Scientist: The target is the repressor LexA from a Poribacteria bacterium: MGSKRLTERQREVLEIIRERIKESGYPPTIREIGEAMGISEKGAYDHLKALEKKGYIRRHPRKTRAIEIIRTEDQEDEFVRVPILKGVDSSMGITVDETQSVISLPRDLFDKGVLFALRVEENGMFETGIFKGDYVIIRKQDKADPGDIVAVLTDDDEFRIMVMPANTAIRSIWLEKGRFLGKVVGLLRRF

The starting design is a 92-residue minibinder: PSDREIFDIHRKAYREDPKYYLQHAVFALLDIVKKFERKQRRGEALSEDERRLLEDARRALRELREAVRGDEGLQRQHDRAERVAERVARRL

Folding the sequences together gives this model.
């Protein structure tokens, strides 16, 4: 979820912990974190609780210097958070509404553009191999080449998965802003 | 492009390469039909041009079905695409 992002102050706390472990072989106390940041022990403790809740550290209660870094911000940057949309809104053309769910995808595979996902309600064109119940990962873009698998808006706020044809006139129709949702760049299927 | 132009472009492409453009033509024609039928359900009057296009699109869908009747491959493709489009239309 997007709530796992660090504030600037929380990032500072994590860096202080990392540097102390590197230099001294053991983590700092809460008091030492507060001193390094110029804040109270209560302030330092609150940041540590937030880091723990977000999964970046583990603490052992009642033990001094018992802070373990279990996750780094680099691991968060290794993934792209792709929202799963409930549908599209034809009154505004392409609409990206937040849903309750996201998919975390490897940045190495999905490293460009603004992405969203839709659950396919009807099979795509036969040759695509995309079936009802699949999730398609769509990159928002204005252009598509012949052979690209694309998502297009039909009437009644529904979409279709099609293969962009070689016919220039048909491509122009389906690339129109009120119709073109984007290029399908991924497929997720659960059995 | 206007709805009439969309109709003409897809009909022409289908006639030139039926297997490749079957699904494109079905989706475009049904999109036109659904659009105007929804206007009628809401009590909105169709213009003379819109009414003619709706009738032309309905006729074209019937002709599409008849054109593929003797070809088993085209028939399966047509039936599948038509069922998909009909489900979408029923969601109104």
């Amino acid at each position: 979820m997007g709530s796992k992002r660090l504030t600037e102050r929380q990032r500072e706390v994590l860096e202080i912990i990392r540097e102390r472990i590197k230099e001294s072989g053991y983590p700092p106390t809460i008091r030492e974190i507060g001193e390094a940041m110029g804040i109270s022990e209560k302030g330092a403790y609150d940041h540590l609780k937030a880091l723990e809740k977000k999964g970046y550290i583990r603490r052992h209660p009642r033990k001094t210097r018992a802070i373990e870094i279990i996750r780094t911000e680099d691991q968060e940057d290794e993934f792209v958070r792709v929202p799963i949309l409930k549908g599209v809104d034809s009154s505004m053309g392409i609409t990206v509404d937040e849903t309750q769910s996201v998919i975390s995808l490897p940045r190495d595979l999905f490293d460009k553009g603004v992405l969203f996902a839709l659950r396919v309600e009807e099979n795509g064109m036969f040759e695509t191999g995309i079936f009802k119940g699949d999730y398609v990962i769509i990159r928002k873009q204005d252009k598509a080449d012949p052979g690209d698998i694309v998502a297009v808006l039909t009437d009644d706020d529904e979409f279709r998965i099609m293969v962009m044809p070689a016919n220039t006139a048909i491509r122009s129709i389906w690339l129109e802003k009120g119709r073109f949702l984007g290029k399908v760049v991924g497929l997720l299927r659960r059995f | 492009p206007s709805d009439r132009e969309i109709f003409d472009i897809h009909r022409k492409a289908y006639r030139e390469d039926p297997k490749y453009y079957l699904q494109h033509a079905v989706f475009a024609l049904l999109d036109i039909v659904k659009k105007f039928e929804r206007k009628q359900r809401r009590g909105e009057a169709l213009s003379e041009d819109e009414r003619r296009l709706l009738e032309d699109a309905r006729r074209a869908l019937r002709e599409l079905r008849e054109a593929v009747r003797g070809d088993e491959g085209l028939q399966r493709q047509h039936d599948r695409a038509e069922r998909v489009a009909e489900r979408v239309a029923r969601r109104l």

Where do they meet?

Colleague: Binder helix 1 lies against the target's Ala169, Ile170, Ile173 and Trp174. Helix 2 runs past target Pro165, Met162 and Met125 toward Asp155 and Asp156, and helix 4 lies near target Glu122 and Arg160. All structures and binding effects here are computed predictions, not laboratory measurements. Each mutant is compared with the reference, the best design so far.

Scientist: What does Ile9Phe do in helix 1?

Colleague: It is computed to be unfavorable. Phenylalanine touches the same target residues, Ala169 and Ile173, but the binder shifts. The ring may fit there less comfortably than isoleucine.

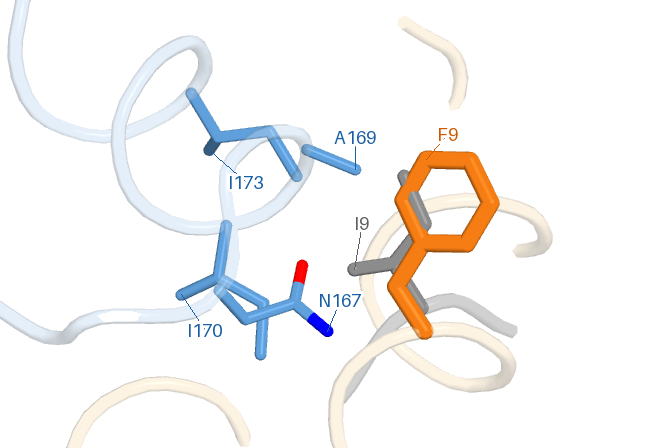
Ile9Phe near target Ala169 and Ile173, with the old side chain gray, the new one orange and target residues blue. The close-ups each come from a single predicted structure, whose polar contacts are dashed; the text counts only contacts that most of the models share.

Scientist: And Asp31Tyr, in helix 2?

Colleague: The predicted effect is neutral. Aspartate only grazes target Thr154 and Asp155, and tyrosine, in a shifted pose, only grazes target Lys177. Neither finds a firm partner, so the reference stays.

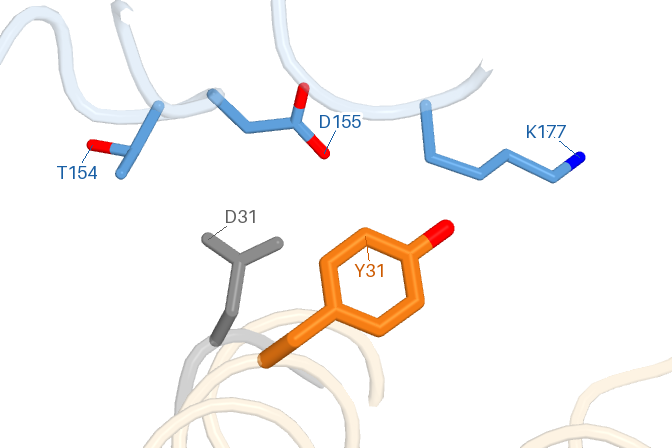
Asp31Tyr with target Thr154, Asp155 and Lys177.

Scientist: What about Ala28Pro?

Colleague: It is predicted to be severely damaging. Ala28 has no lasting target contact, yet the mutant cannot be placed with confidence. Proline lacks a backbone amide hydrogen and probably disrupts helix 2, which carries much of the interface.

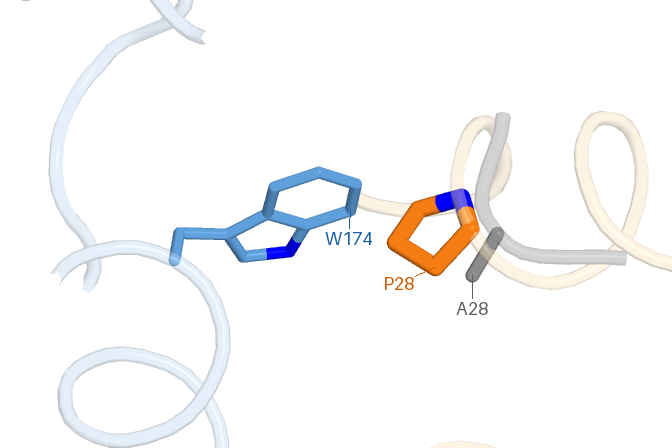
Ala28Pro laid onto the earlier pose, with target Trp174.

Scientist: How does Tyr20Trp fare?

Colleague: This mutant is expected to be a weaker binder. Tyrosine rests on target Pro165, whereas tryptophan meets target Gly93, Ile94, Lys140 and Leu181 in a different pose. Perhaps the larger ring cannot fit the original arrangement.

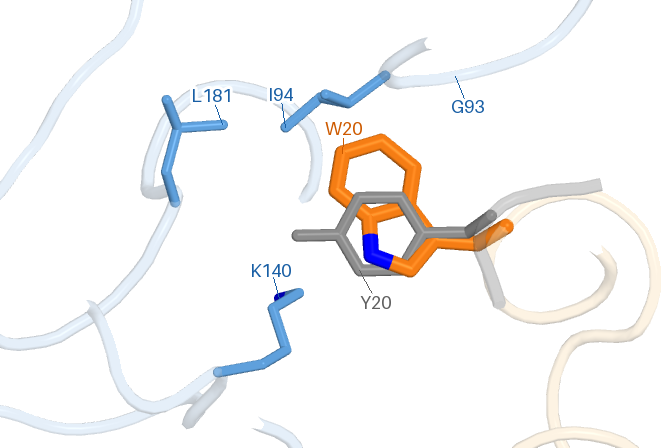
Tyr20Trp with target Gly93, Ile94, Lys140 and Leu181, the old binder laid onto the new pose.

Scientist: Suppose we take Asp31Leu.

Colleague: That is expected to enhance affinity greatly. Where aspartate hardly reaches the target, leucine packs against its Thr154, Trp174 and Arg179. The pose shifts, and binder Phe27 gains target Met162 and Trp174. A branched nonpolar side chain apparently fills a space that neither aspartate nor tyrosine uses well. This becomes the reference.

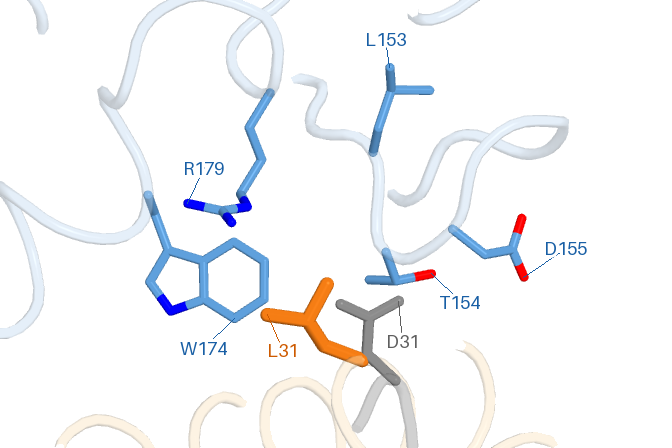
Asp31Leu with target Thr154, Asp155, Trp174 and Arg179.

Scientist: What happens with His24Tyr?

Colleague: The predicted effect is positive. Tyrosine keeps histidine's contacts with target Met162 and Pro165 and its hydrogen bond to the target's Val163 backbone, while adding packing on target Phe126, Val163 and Ile170. That broader nonpolar contact plausibly outweighs binder Tyr20 and Tyr21 leaving Pro165 as the pose shifts. The mutation joins Leu31 in the reference.

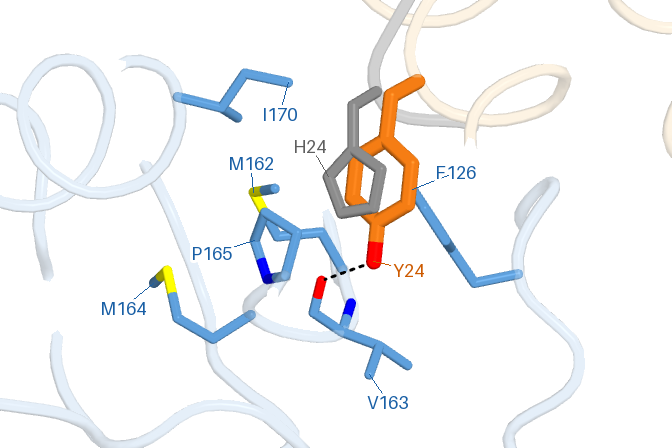
His24Tyr among target Phe126, Met162, Val163, Pro165 and Ile170.

Scientist: And Gln77Glu, in helix 4?

Colleague: It is predicted to be tolerated, without benefit. Both side chains lie against target Met125, presumably through their similar carbon stems. Gln77 stays.

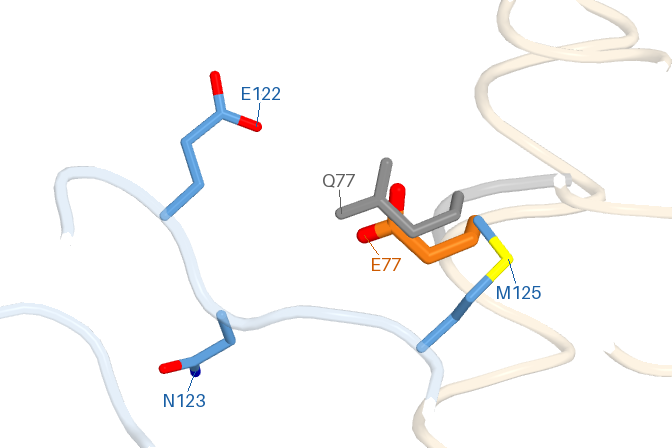
Gln77Glu with target Glu122, Asn123 and Met125.

Scientist: What does Phe27Ala do?

Colleague: It is computed to be favorable. Phenylalanine touches target Met125, Phe126, Arg160, Met162 and Trp174; alanine retains only Met125 and Trp174. However, binder His10 regains target Ile173, and binder Tyr20 regains target Pro165. The ring may crowd an interface that now holds Tyr24 and Leu31, so removing it could let the neighbors settle. The reference now includes Ala27.

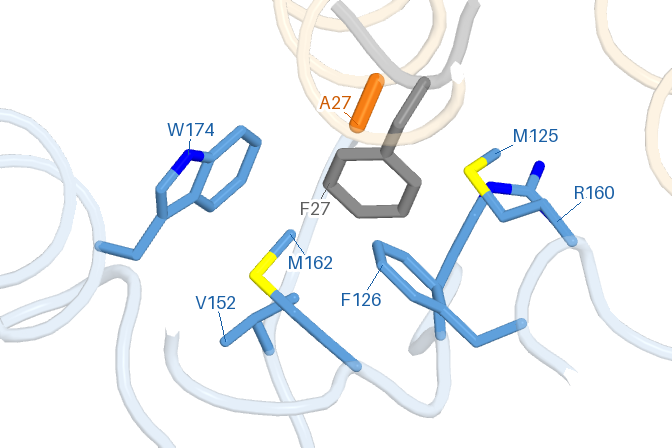
Phe27Ala among target Met125, Phe126, Arg160, Met162 and Trp174.

Scientist: How about Tyr21Phe?

Colleague: It is expected to reduce affinity. Both rings contact target Asn167 and Ile170, so the local packing does not explain it. The hydroxyl may matter: it could account for Tyr21's hydrogen bond to the Asn167 backbone in earlier designs, though the current reference lacks that bond.

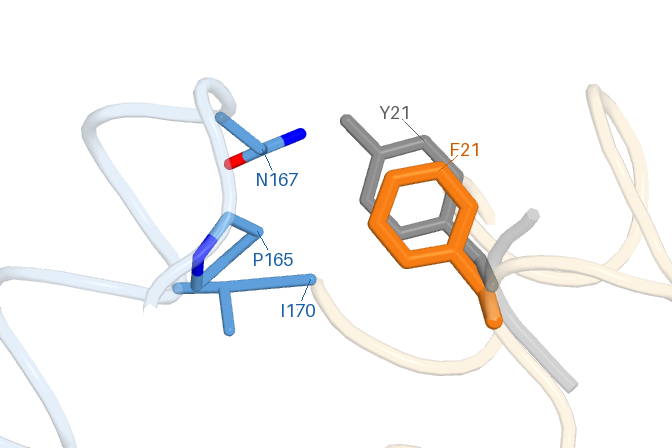
Tyr21Phe beside target Pro165, Asn167 and Ile170.

Scientist: Does the charge reversal Arg76Glu change anything?

Colleague: Predicted affinity is essentially unchanged. Arginine merely brushes target Glu122 and Asn123, and glutamate has no stable contact. This helix 4 position seems peripheral.

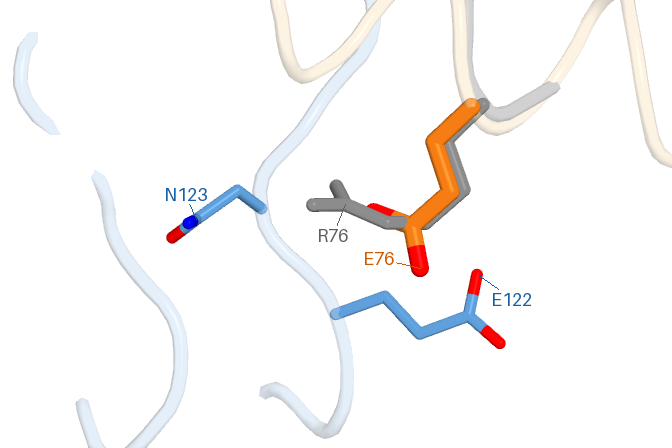
Arg76Glu near target Glu122 and Asn123.

Scientist: And Arg38Glu, in helix 2?

Colleague: That mutant is expected to be a much weaker binder. Arginine forms salt bridges with target Asp155 and Asp156. Glutamate loses them and puts a negative charge beside Asp156, likely turning attraction into repulsion.

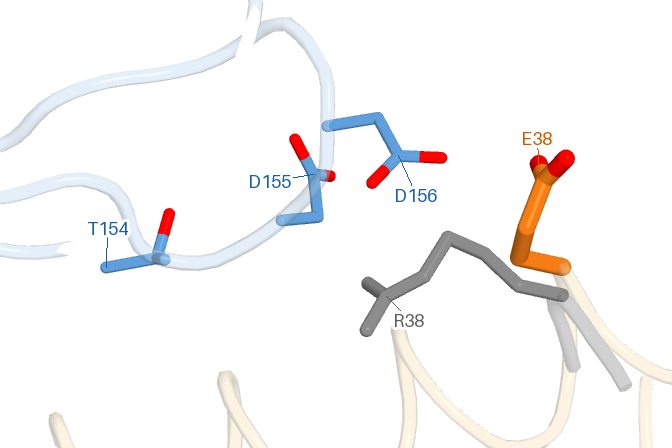
Arg38Glu facing target Asp155 and Asp156.

Scientist: What about Arg41Tyr?

Colleague: It is computed to be neutral. Arginine scarcely reaches target Asp155, and tyrosine finds no consistent partner, so little seems to be lost or gained.

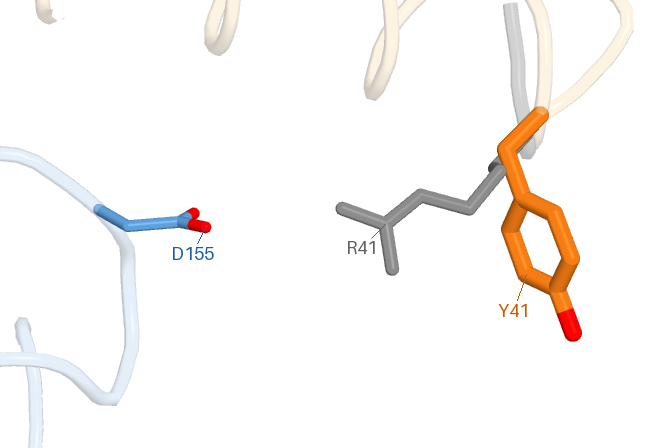
Arg41Tyr near target Asp155.

Scientist: How does Arg80Met compare?

Colleague: It is predicted to be tolerated, leaving the reference unchanged. Arginine pairs with target Glu122 but also sits near the target's positive Arg160. Methionine hardly touches either, so the lost attraction and lost repulsion may cancel.

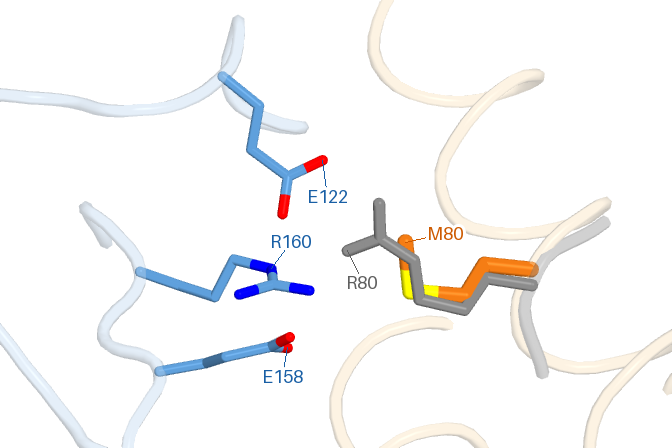
Arg80Met with target Glu122, Glu158 and Arg160.

Scientist: What does His10Phe do in helix 1?

Colleague: The predicted effect is strongly negative. Histidine packs against target Ile170 and Ile173 and hydrogen-bonds to target Trp174. Phenylalanine touches all of them but cannot make that bond, which suggests that this spot needs a polar atom despite its greasy surroundings.

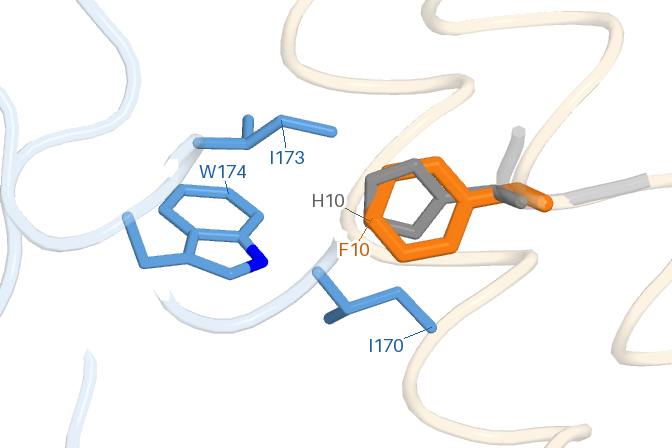
His10Phe against target Ile170, Ile173 and Trp174.

Scientist: And Lys34Ser?

Colleague: Expected affinity stays about the same. Lysine forms salt bridges with target Asp155 and Glu158, while serine simply touches Asp155 and the neighboring Asp156. Binder Arg38 also trades its salt bridges for hydrogen bonds to target Ser90 and the Asp155 backbone, which may compensate. Lys34 stays.

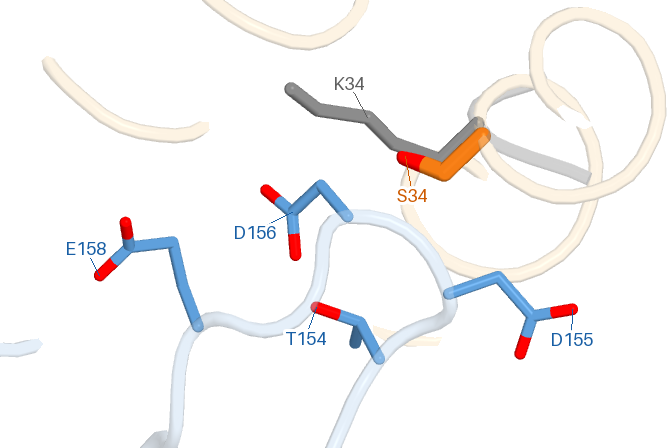
Lys34Ser near target Asp155, Asp156 and Glu158.

Scientist: What about Arg80Gln?

Colleague: The predicted effect is negligible. Glutamine gives up the salt bridge to target Glu122 and hydrogen-bonds to target Arg160 instead, while binder Gln77 loses its bond to Glu122. As with methionine, the charge here seems dispensable.

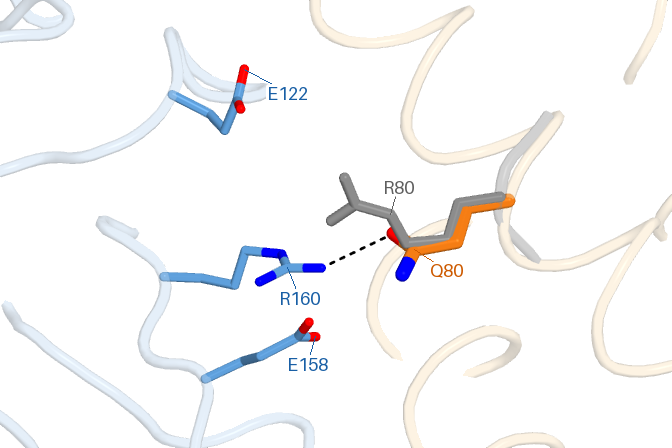
Arg80Gln with target Glu122, Glu158 and Arg160.

Scientist: Which design comes out best?

Colleague: The one combining Asp31Leu, His24Tyr and Phe27Ala. It has a confidently modelled interface and is expected to be a much stronger binder than the starting design: PSDREIFDIHRKAYREDPKYYLQYAVAALLLIVKKFERKQRRGEALSEDERRLLEDARRALRELREAVRGDEGLQRQHDRAERVAERVARRL

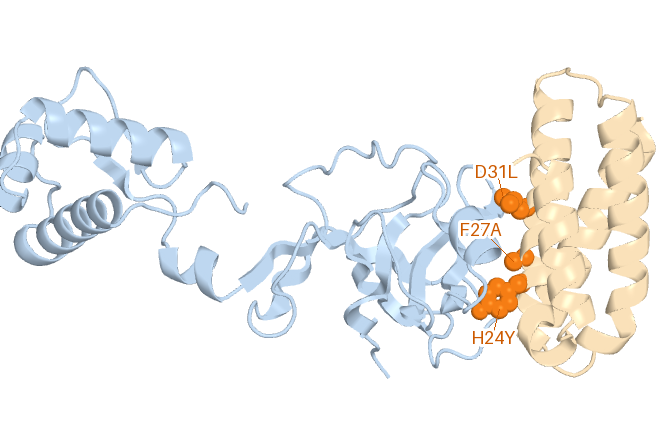
The final complex, with the target pale blue, the binder pale orange and the changed side chains as orange spheres.

Scientist: So what does this target want from a binder?

Colleague: The predictions favor a closely fitted nonpolar center on an intact helix 2. That means leucine at binder position 31 against target Thr154, Trp174 and Arg179; tyrosine at 24, packing on target Phe126, Met162 and Pro165 and bonding to its Val163 backbone; and, alongside those, a small alanine at 27. They also favor histidine at 10 for its hydrogen bond to target Trp174, tyrosines at 20 and 21, and arginine at 38 facing target Asp155 and Asp156.

Binder positions 34, 41, 76, 77 and 80 accept the substitutions tried with little predicted change. The predictions argue against larger rings at 9 and 20, phenylalanine in place of the polar rings at 10 and 21, proline at 28, and a negative charge at 38.